# Substitutions in a nanobody designed against a Spirurina ankyrin repeat protein

The target, an ANK_REP_REGION domain-containing protein from Spirurina (possibly one domain of it): MASLKDSGGLTPLMEACDRGSTAISDLLLQFGANVALKNTDDWTAVDFLRNAISVGMVDEEDMSEAERLIRVMEDKLREGDLLY

The starting nanobody, 125 residues numbered sequentially rather than by an antibody scheme: QVQLVETGGGLVQAGGSLRLSCAASGRTSDIYSYAWFRQAPGTEREFVALIYGDGSTLYADSVKGRFVISRDNDKNMAYLQMNSLKSEDTAIYYCGALVISPGEKSGKKSTEVYWGQGTQVTVSS

Backbone model:
């Protein structure tokens, strides 16, 4: 079942987060994915992962990893702000 | 343990095509996804493409419409068809395999990423 999304606004990290794929999200973060990019609705990757949690896309056995990745992404966003 | 060997790299003119192959051996039944990353001199390794077990794909914006990732699970192979090559595509291309072991009832999964040695792609003008 295809869901129409604005492909020009989603990064690979956002797409992995949107699926609730914590392992793929972690892999992309390890290799420097930019957490600050926003889609056309002003969502970052962390917003996609929080939404995936809220709608049940993240299995219970992956929840602690999802929460860890949220902290990682939020820390990186805060570090970017401090560089101003 | 999973071992990965990339082949198919080489020298090609801009606008040309190459097809990279990634042969997996070892505990290949646990492979969840294959990925291609690349590293040009003086840069960090960057994401190129990934294919999930269900066939869904992800691409970096820089390669969308030009590169196609695929997999053949019977042969434990992943492929990267690279078309309309540009000089900016020059890099060592690494195949990665993400292995996710099934979780126990406690909800803990084990994940590991295995990498090949890389294959050089050089695009000349």
């Amino acid at each position: 079942m295809a869901s129409l999304k604005d492909s020009g606004g989603l990064t690979p990290l956002m797409e992995a987060c949107d699926r609730g794929s914590t392992a793929i999200s972690d892999l992309l973060l390890q290799f420097g994915a930019n957490v600050a990019l926003k889609n056309t609705d002003d969502w970052t990757a962390v917003d996609f992962l929080r939404n995936a949690i809220s709608v049940g896309m993240v299995d219970e056995e992956d929840m602690s990893e999802a929460e860890r990745l949220i902290r990682v992404m939020e820390d990186k966003l805060r570090e970017g702000d401090l560089l101003y | 343990q999973v071992q990965l060997v990339e082949t198919g790299g080489g020298l090609v003119q801009a606008g040309g095509s190459l097809r990279l192959s990634c042969a997996a051996s070892g505990r290949t039944s646990d492979i969840y996804s294959y990925a291609w990353f690349r590293q040009a001199p003086g840069t960090e390794r960057e994401f190129v493409a990934l294919i999930y077990g269900d066939g869904s794909t992800l691409y970096a914006d820089s390669v969308k419409g030009r590169f196609v990732i695929s997999r053949d699970n019977d042969k434990n192979m992943a492929y990267l068809q690279m078309n309309s090559l540009k000089s900016e595509d020059t890099a060592i291309y690494y195949c990665g395999a993400l292995v996710i072991s099934p979780g126990e009832k406690s909800g803990k999964k084990s994940t590991e990423v295995y990498w090949g040695q890389g294959t050089q792609v050089t695009v000349s003008s």

The site was mostly helical, with a hydrophobic patch formed by target Pro12, Ala23, Ile24, Leu27, Leu28 and Phe31, and charges at Glu15, Arg19, Glu61 and Asp62. The starting nanobody covered it with all three CDRs and the framework residues Phe37, Arg45, Phe47 and Trp115. All structures and outcomes here were predicted by computer, and none was measured.

## Leucine 98 to lysine

Changing binder leucine 98 to lysine, in CDR3, was predicted to be strongly deleterious. The leucine had rested against target Ile24, whereas with lysine no reliable binding mode emerged. A charge was probably hard to accommodate on this hydrophobic patch. The starting design remained the running best.

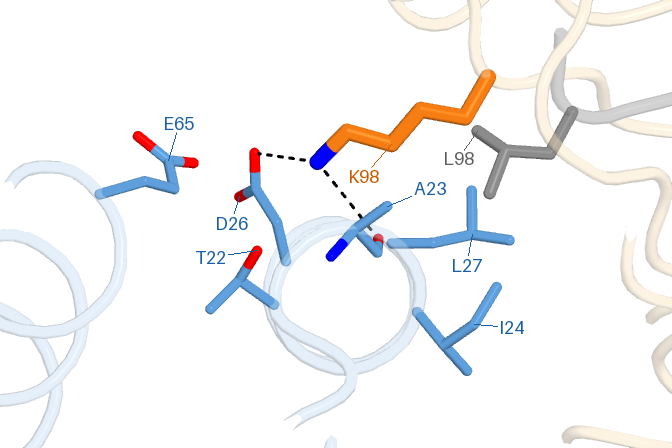
Leucine 98 to lysine near target Ala23, Ile24 and Leu27, with the old side chain gray, the new one orange and target residues blue. These views use one predicted model apiece and draw its polar contacts as dashes; the discussion ignores those that don't recur across predictions.

## Valine 113 to glutamine

Valine 113 to glutamine, also in CDR3, came out ahead in the prediction. Valine had touched target Leu27, while the longer, polar glutamine hydrogen-bonded to target Gln30, an amide pairing that plausibly suited the edge of the patch. Although binder Leu98 lost its contact with Ile24, this variant became the running best.

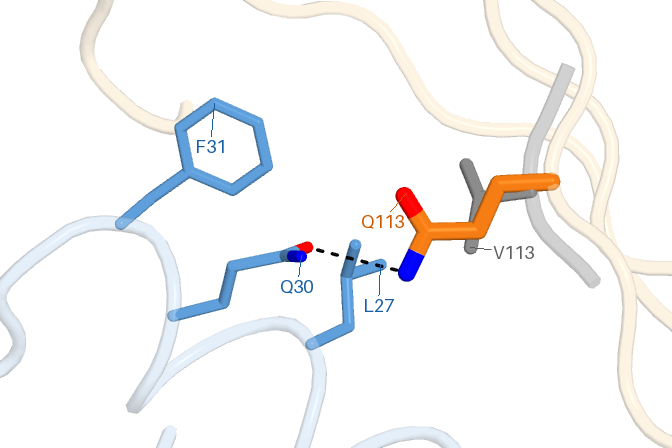
Valine 113 to glutamine beside target Leu27, Gln30 and Phe31.

## Serine 56 to leucine and leucine 98 to valine

Together, serine 56 to leucine in CDR2 and leucine 98 to valine were computed to be favorable. Position 56 gave up a hydrogen bond to target Arg19 and now only grazed it. Leu98 had been lying against target Ala23 and Leu27, but the shorter valine met Ile24, and binder Tyr32 gained a hydrogen bond to target Ser21. Neither substitution could be credited alone, and both were carried forward.

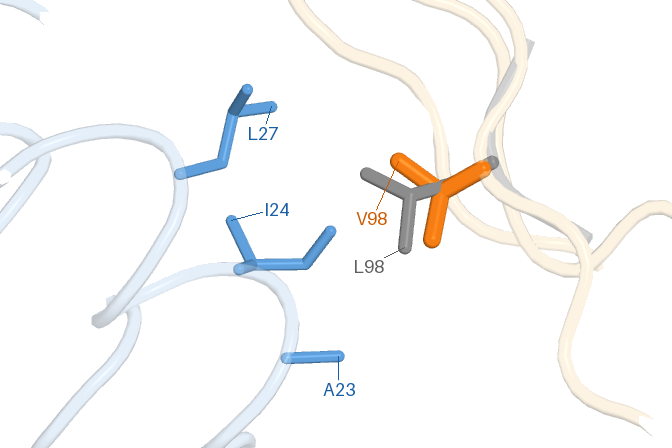
Leucine 98 to valine among target Ala23, Ile24 and Leu27.

## Glutamine 113 to tryptophan

Glutamine 113 to tryptophan fell far behind the running best in the prediction and was discarded. The ring traded the hydrogen bond to target Gln30 for packing against Ile24 and Leu27, while binder Tyr32 and Val98 both lost Ile24. Its bulk may have disturbed the fit of those residues.

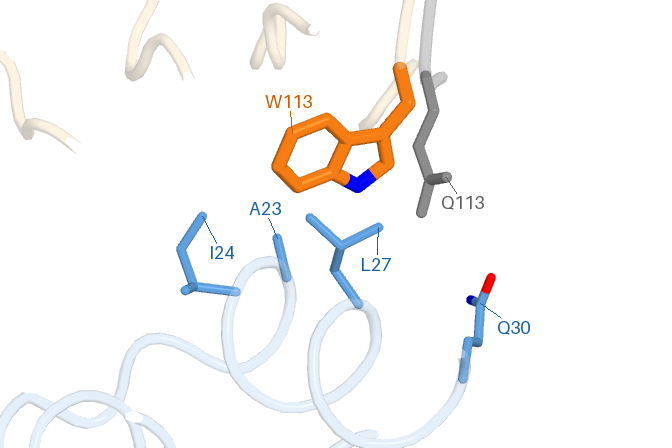
Glutamine 113 to tryptophan near target Ile24, Leu27 and Gln30.

## Proline 102 to arginine

In CDR3, proline 102 to arginine was predicted to be beneficial. Proline had made no lasting contact, whereas arginine formed a salt bridge with target Glu61. A long, positive side chain appeared well matched to this acidic corner, and the variant became the running best.

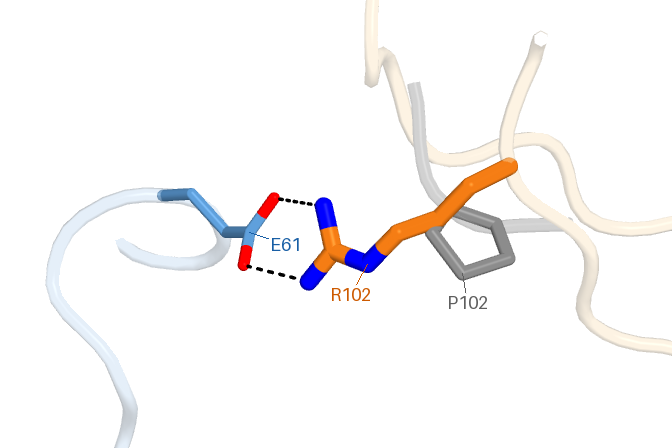
Proline 102 to arginine beside target Glu61.

## Tyrosine 52 to phenylalanine and leucine 58 to isoleucine

Two CDR2 substitutions, tyrosine 52 to phenylalanine and leucine 58 to isoleucine, were jointly predicted to be neutral. Phenylalanine kept the tyrosine's contacts with target Arg19, Ser21 and Ile24, and isoleucine added Pro12 and Ala16 to the leucine's contact with Glu15. The broader packing brought no net gain, so neither was kept.

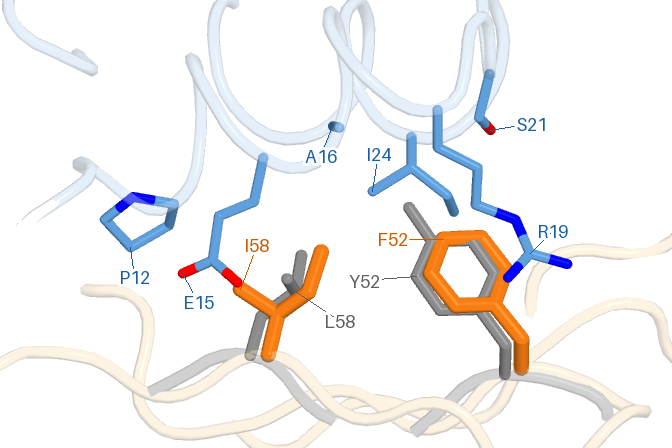
Tyrosine 52 to phenylalanine and leucine 58 to isoleucine near target Pro12, Glu15, Arg19 and Ile24.

## Tyrosine 52 to aspartate

Tyrosine 52 to aspartate was computed to be unfavorable and was dropped. Where the ring had spanned target Arg19, Ser21 and Ile24, aspartate merely brushed Ile24. Binder Leu56 settled against Arg19, but Tyr32 lost its hydrogen bond to Ser21 and Val98 lost Ile24. A short, charged side chain apparently could not replace the ring's broad surface.

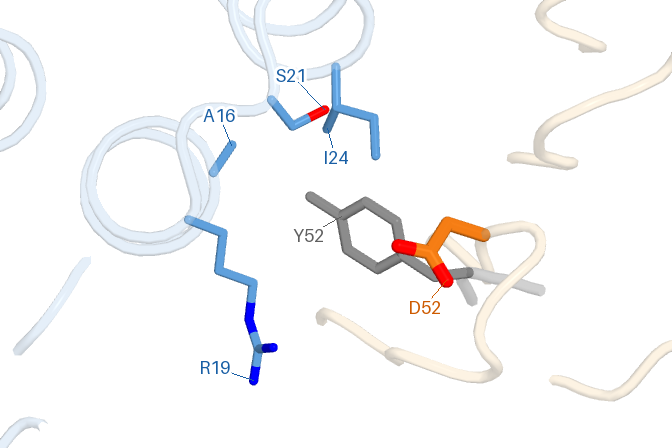
Tyrosine 52 to aspartate facing target Arg19, Ser21 and Ile24.

## Leucine 50 to methionine

The prediction put leucine 50 to methionine, in CDR2, far behind the running best, which stayed in place. Both side chains packed against target Ile24, so the contacts did not explain the loss. The branched shape of leucine may have fitted better than flexible methionine.

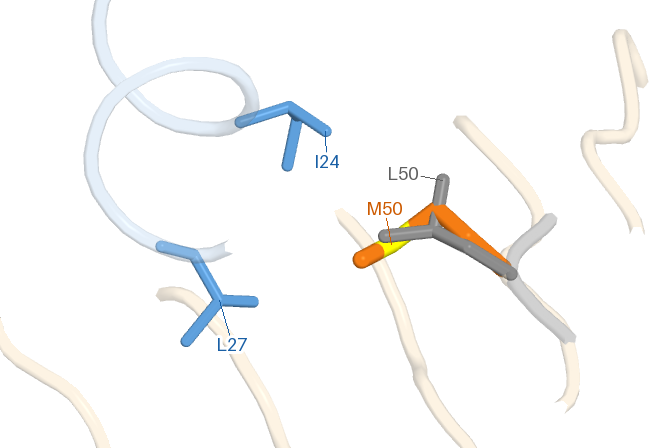
Leucine 50 to methionine near target Ile24 and Leu27.

## Tyrosine 52 to phenylalanine

Alone, tyrosine 52 to phenylalanine came out level in the prediction and was not adopted. The ring retained target Arg19 and Ile24 but lost Ser21, and binder Leu56 moved against Arg19. The hydroxyl seemed dispensable.

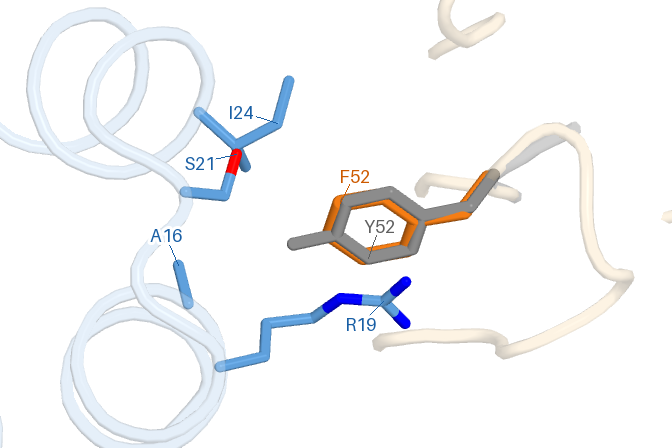
Tyrosine 52 to phenylalanine facing target Arg19, Ser21 and Ile24.

## Tyrosine 52 to phenylalanine and leucine 56 to alanine

Pairing tyrosine 52 to phenylalanine with leucine 56 to alanine was computed to be neutral. Phenylalanine again held target Arg19 and Ile24 without Ser21, and alanine, like leucine, only skimmed Arg19. The running best was unchanged.

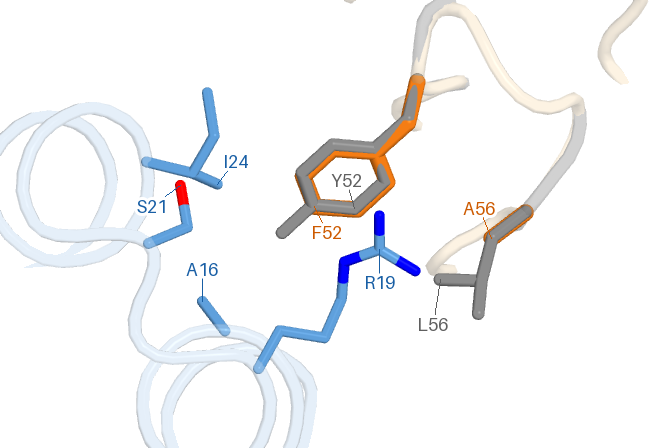
Tyrosine 52 to phenylalanine and leucine 56 to alanine around target Arg19, Ser21 and Ile24.

## Leucine 58 to tyrosine and valine 98 to alanine

Leucine 58 to tyrosine with valine 98 to alanine was predicted to be severely deleterious, and both were discarded. Leu58 had touched target Glu15 and Val98 had touched Ile24, but the variant could not be placed on the target with confidence. Crowding at 58, lost packing at 98, or both could have been responsible.

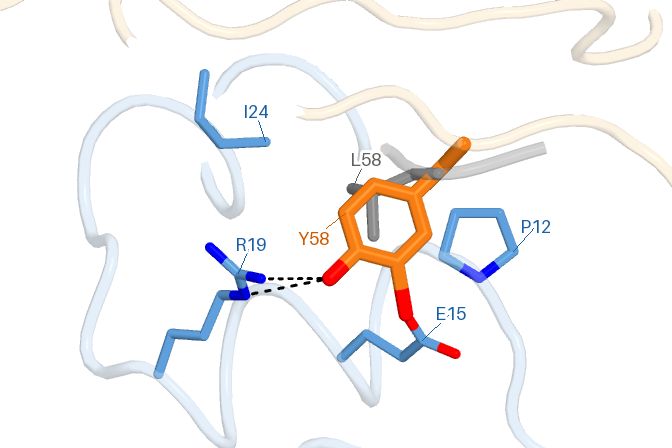
Leucine 58 to tyrosine near target Pro12, Glu15 and Arg19.

## Leucine 58 to isoleucine

By itself, leucine 58 to isoleucine made no appreciable difference in the prediction. Isoleucine again reached target Pro12 and Ala16 as well as Glu15, suggesting that either isomer fitted. Leucine stayed.

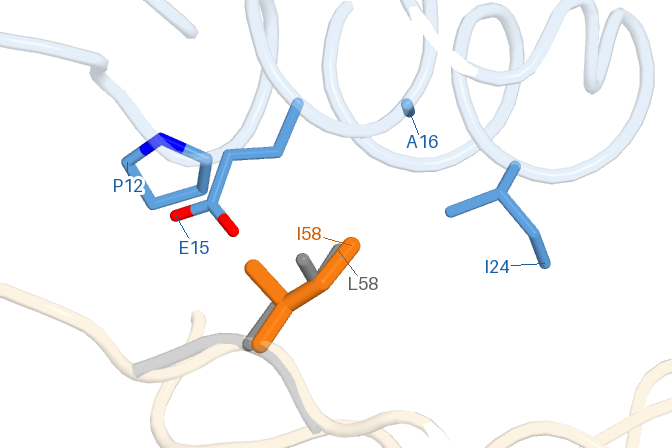
Leucine 58 to isoleucine beside target Pro12, Glu15 and Ala16.

## Tyrosine 32 to aspartate and leucine 56 to glycine

Tyrosine 32 to aspartate in CDR1, combined with leucine 56 to glycine, was predicted to be neutral and was not retained. Neither new residue made a persistent contact, so the tyrosine's hydrogen bond to target Ser21 and packing against Ile24 disappeared, along with the leucine's light touch on Arg19. Those interactions may have contributed little, although opposing effects could have cancelled.

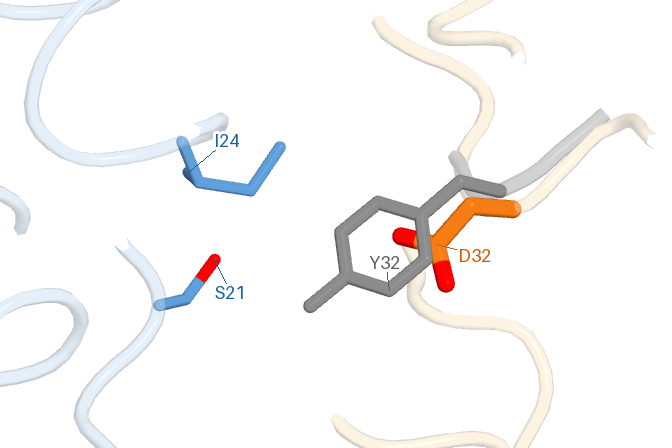
Tyrosine 32 to aspartate near target Ser21 and Ile24.

## Leucine 56 to alanine

Leucine 56 to alanine alone tied with the running best in the prediction and did not replace it. Both residues made only glancing contact with target Arg19, so a large side chain seemed unnecessary here.

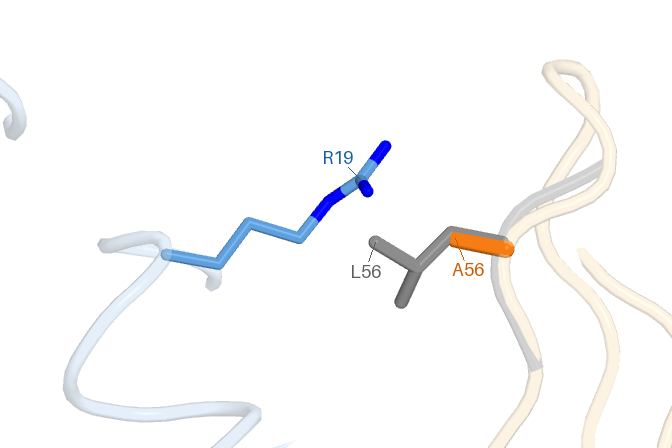
Leucine 56 to alanine beside target Arg19.

## Tyrosine 52 to tryptophan

Tyrosine 52 to tryptophan was computed to be neutral. The larger ring preserved packing against target Arg19, Ser21 and Ile24, while binder Leu56 closed on Arg19. The position appeared to accept aromatics of different sizes, and tyrosine was kept.

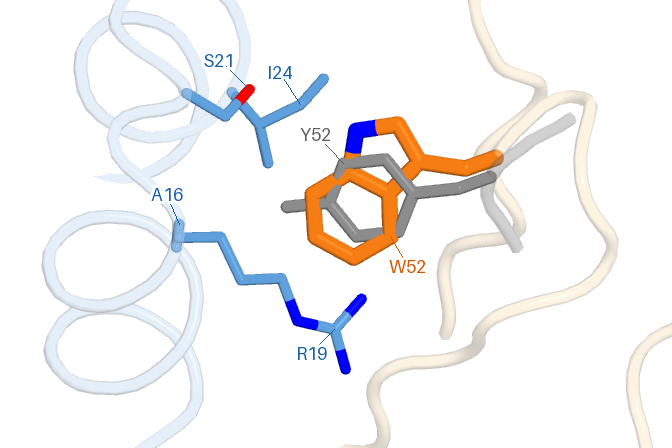
Tyrosine 52 to tryptophan facing target Arg19, Ser21 and Ile24.

## Tyrosine 52 to arginine

Tyrosine 52 to arginine came out far behind in the prediction and was rejected. Arginine hydrogen-bonded to target Ser21 and kept Ile24, but left Arg19, which binder Leu56 now contacted. Binder Asp54 lost its salt bridge to Arg19, Tyr32 its hydrogen bond to Ser21, and Val98 its contact with Ile24. Replacing the ring with a positive charge next to Arg19 probably unsettled this network.

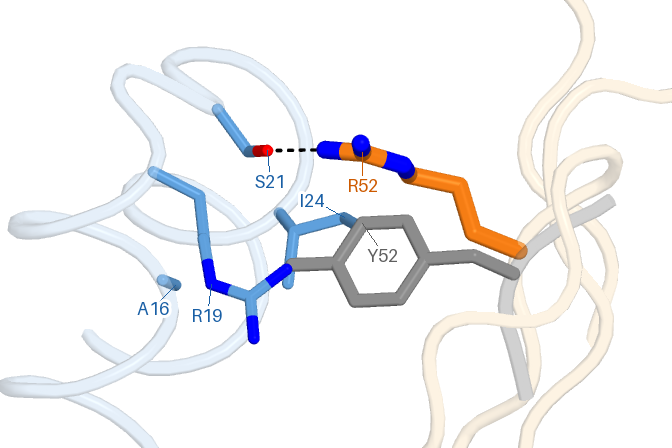
Tyrosine 52 to arginine facing target Arg19, Ser21 and Ile24.

## The resulting design and the target's preferences

The overall best design combined serine 56 to leucine, leucine 98 to valine, proline 102 to arginine and valine 113 to glutamine. It came out far ahead of the start in the prediction, with a confidently modelled interface.

Its sequence: QVQLVETGGGLVQAGGSLRLSCAASGRTSDIYSYAWFRQAPGTEREFVALIYGDGLTLYADSVKGRFVISRDNDKNMAYLQMNSLKSEDTAIYYCGAVVISRGEKSGKKSTEQYWGQGTQVTVSS

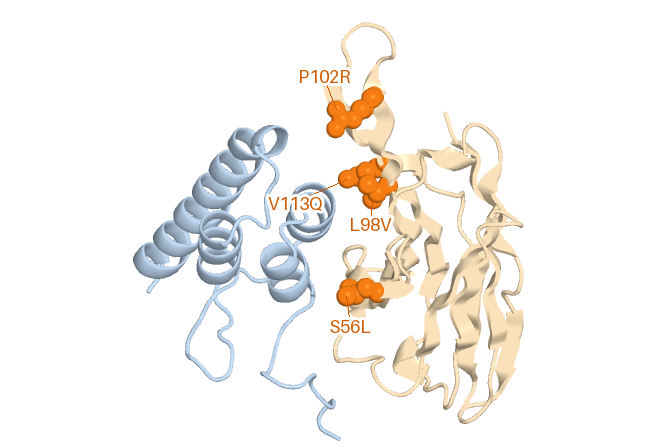
The whole final complex, with the target pale blue, the binder pale orange and side chains that differ from the start as orange spheres.

The predictions favored a close hydrophobic fit around target Ile24, with leucine at binder position 50, an aromatic ring at 52 and a branched aliphatic residue at 98. Leucine or isoleucine served at 58, while 56 tolerated a small residue. Binder Phe37, Arg45, Phe47 and Trp115 covered target Pro12, Leu27, Leu28 and Phe31, though they were never varied.

Around this core, the predictions favored complementary polar groups: binder Gln113 for target Gln30 and Arg102 for Glu61, alongside the unvaried salt bridges from binder Asp54 to Arg19 and Lys109 to Asp62. They argued against either charge at 52, lysine at 98, methionine at 50, tryptophan at 113, and tyrosine at 58 combined with alanine at 98.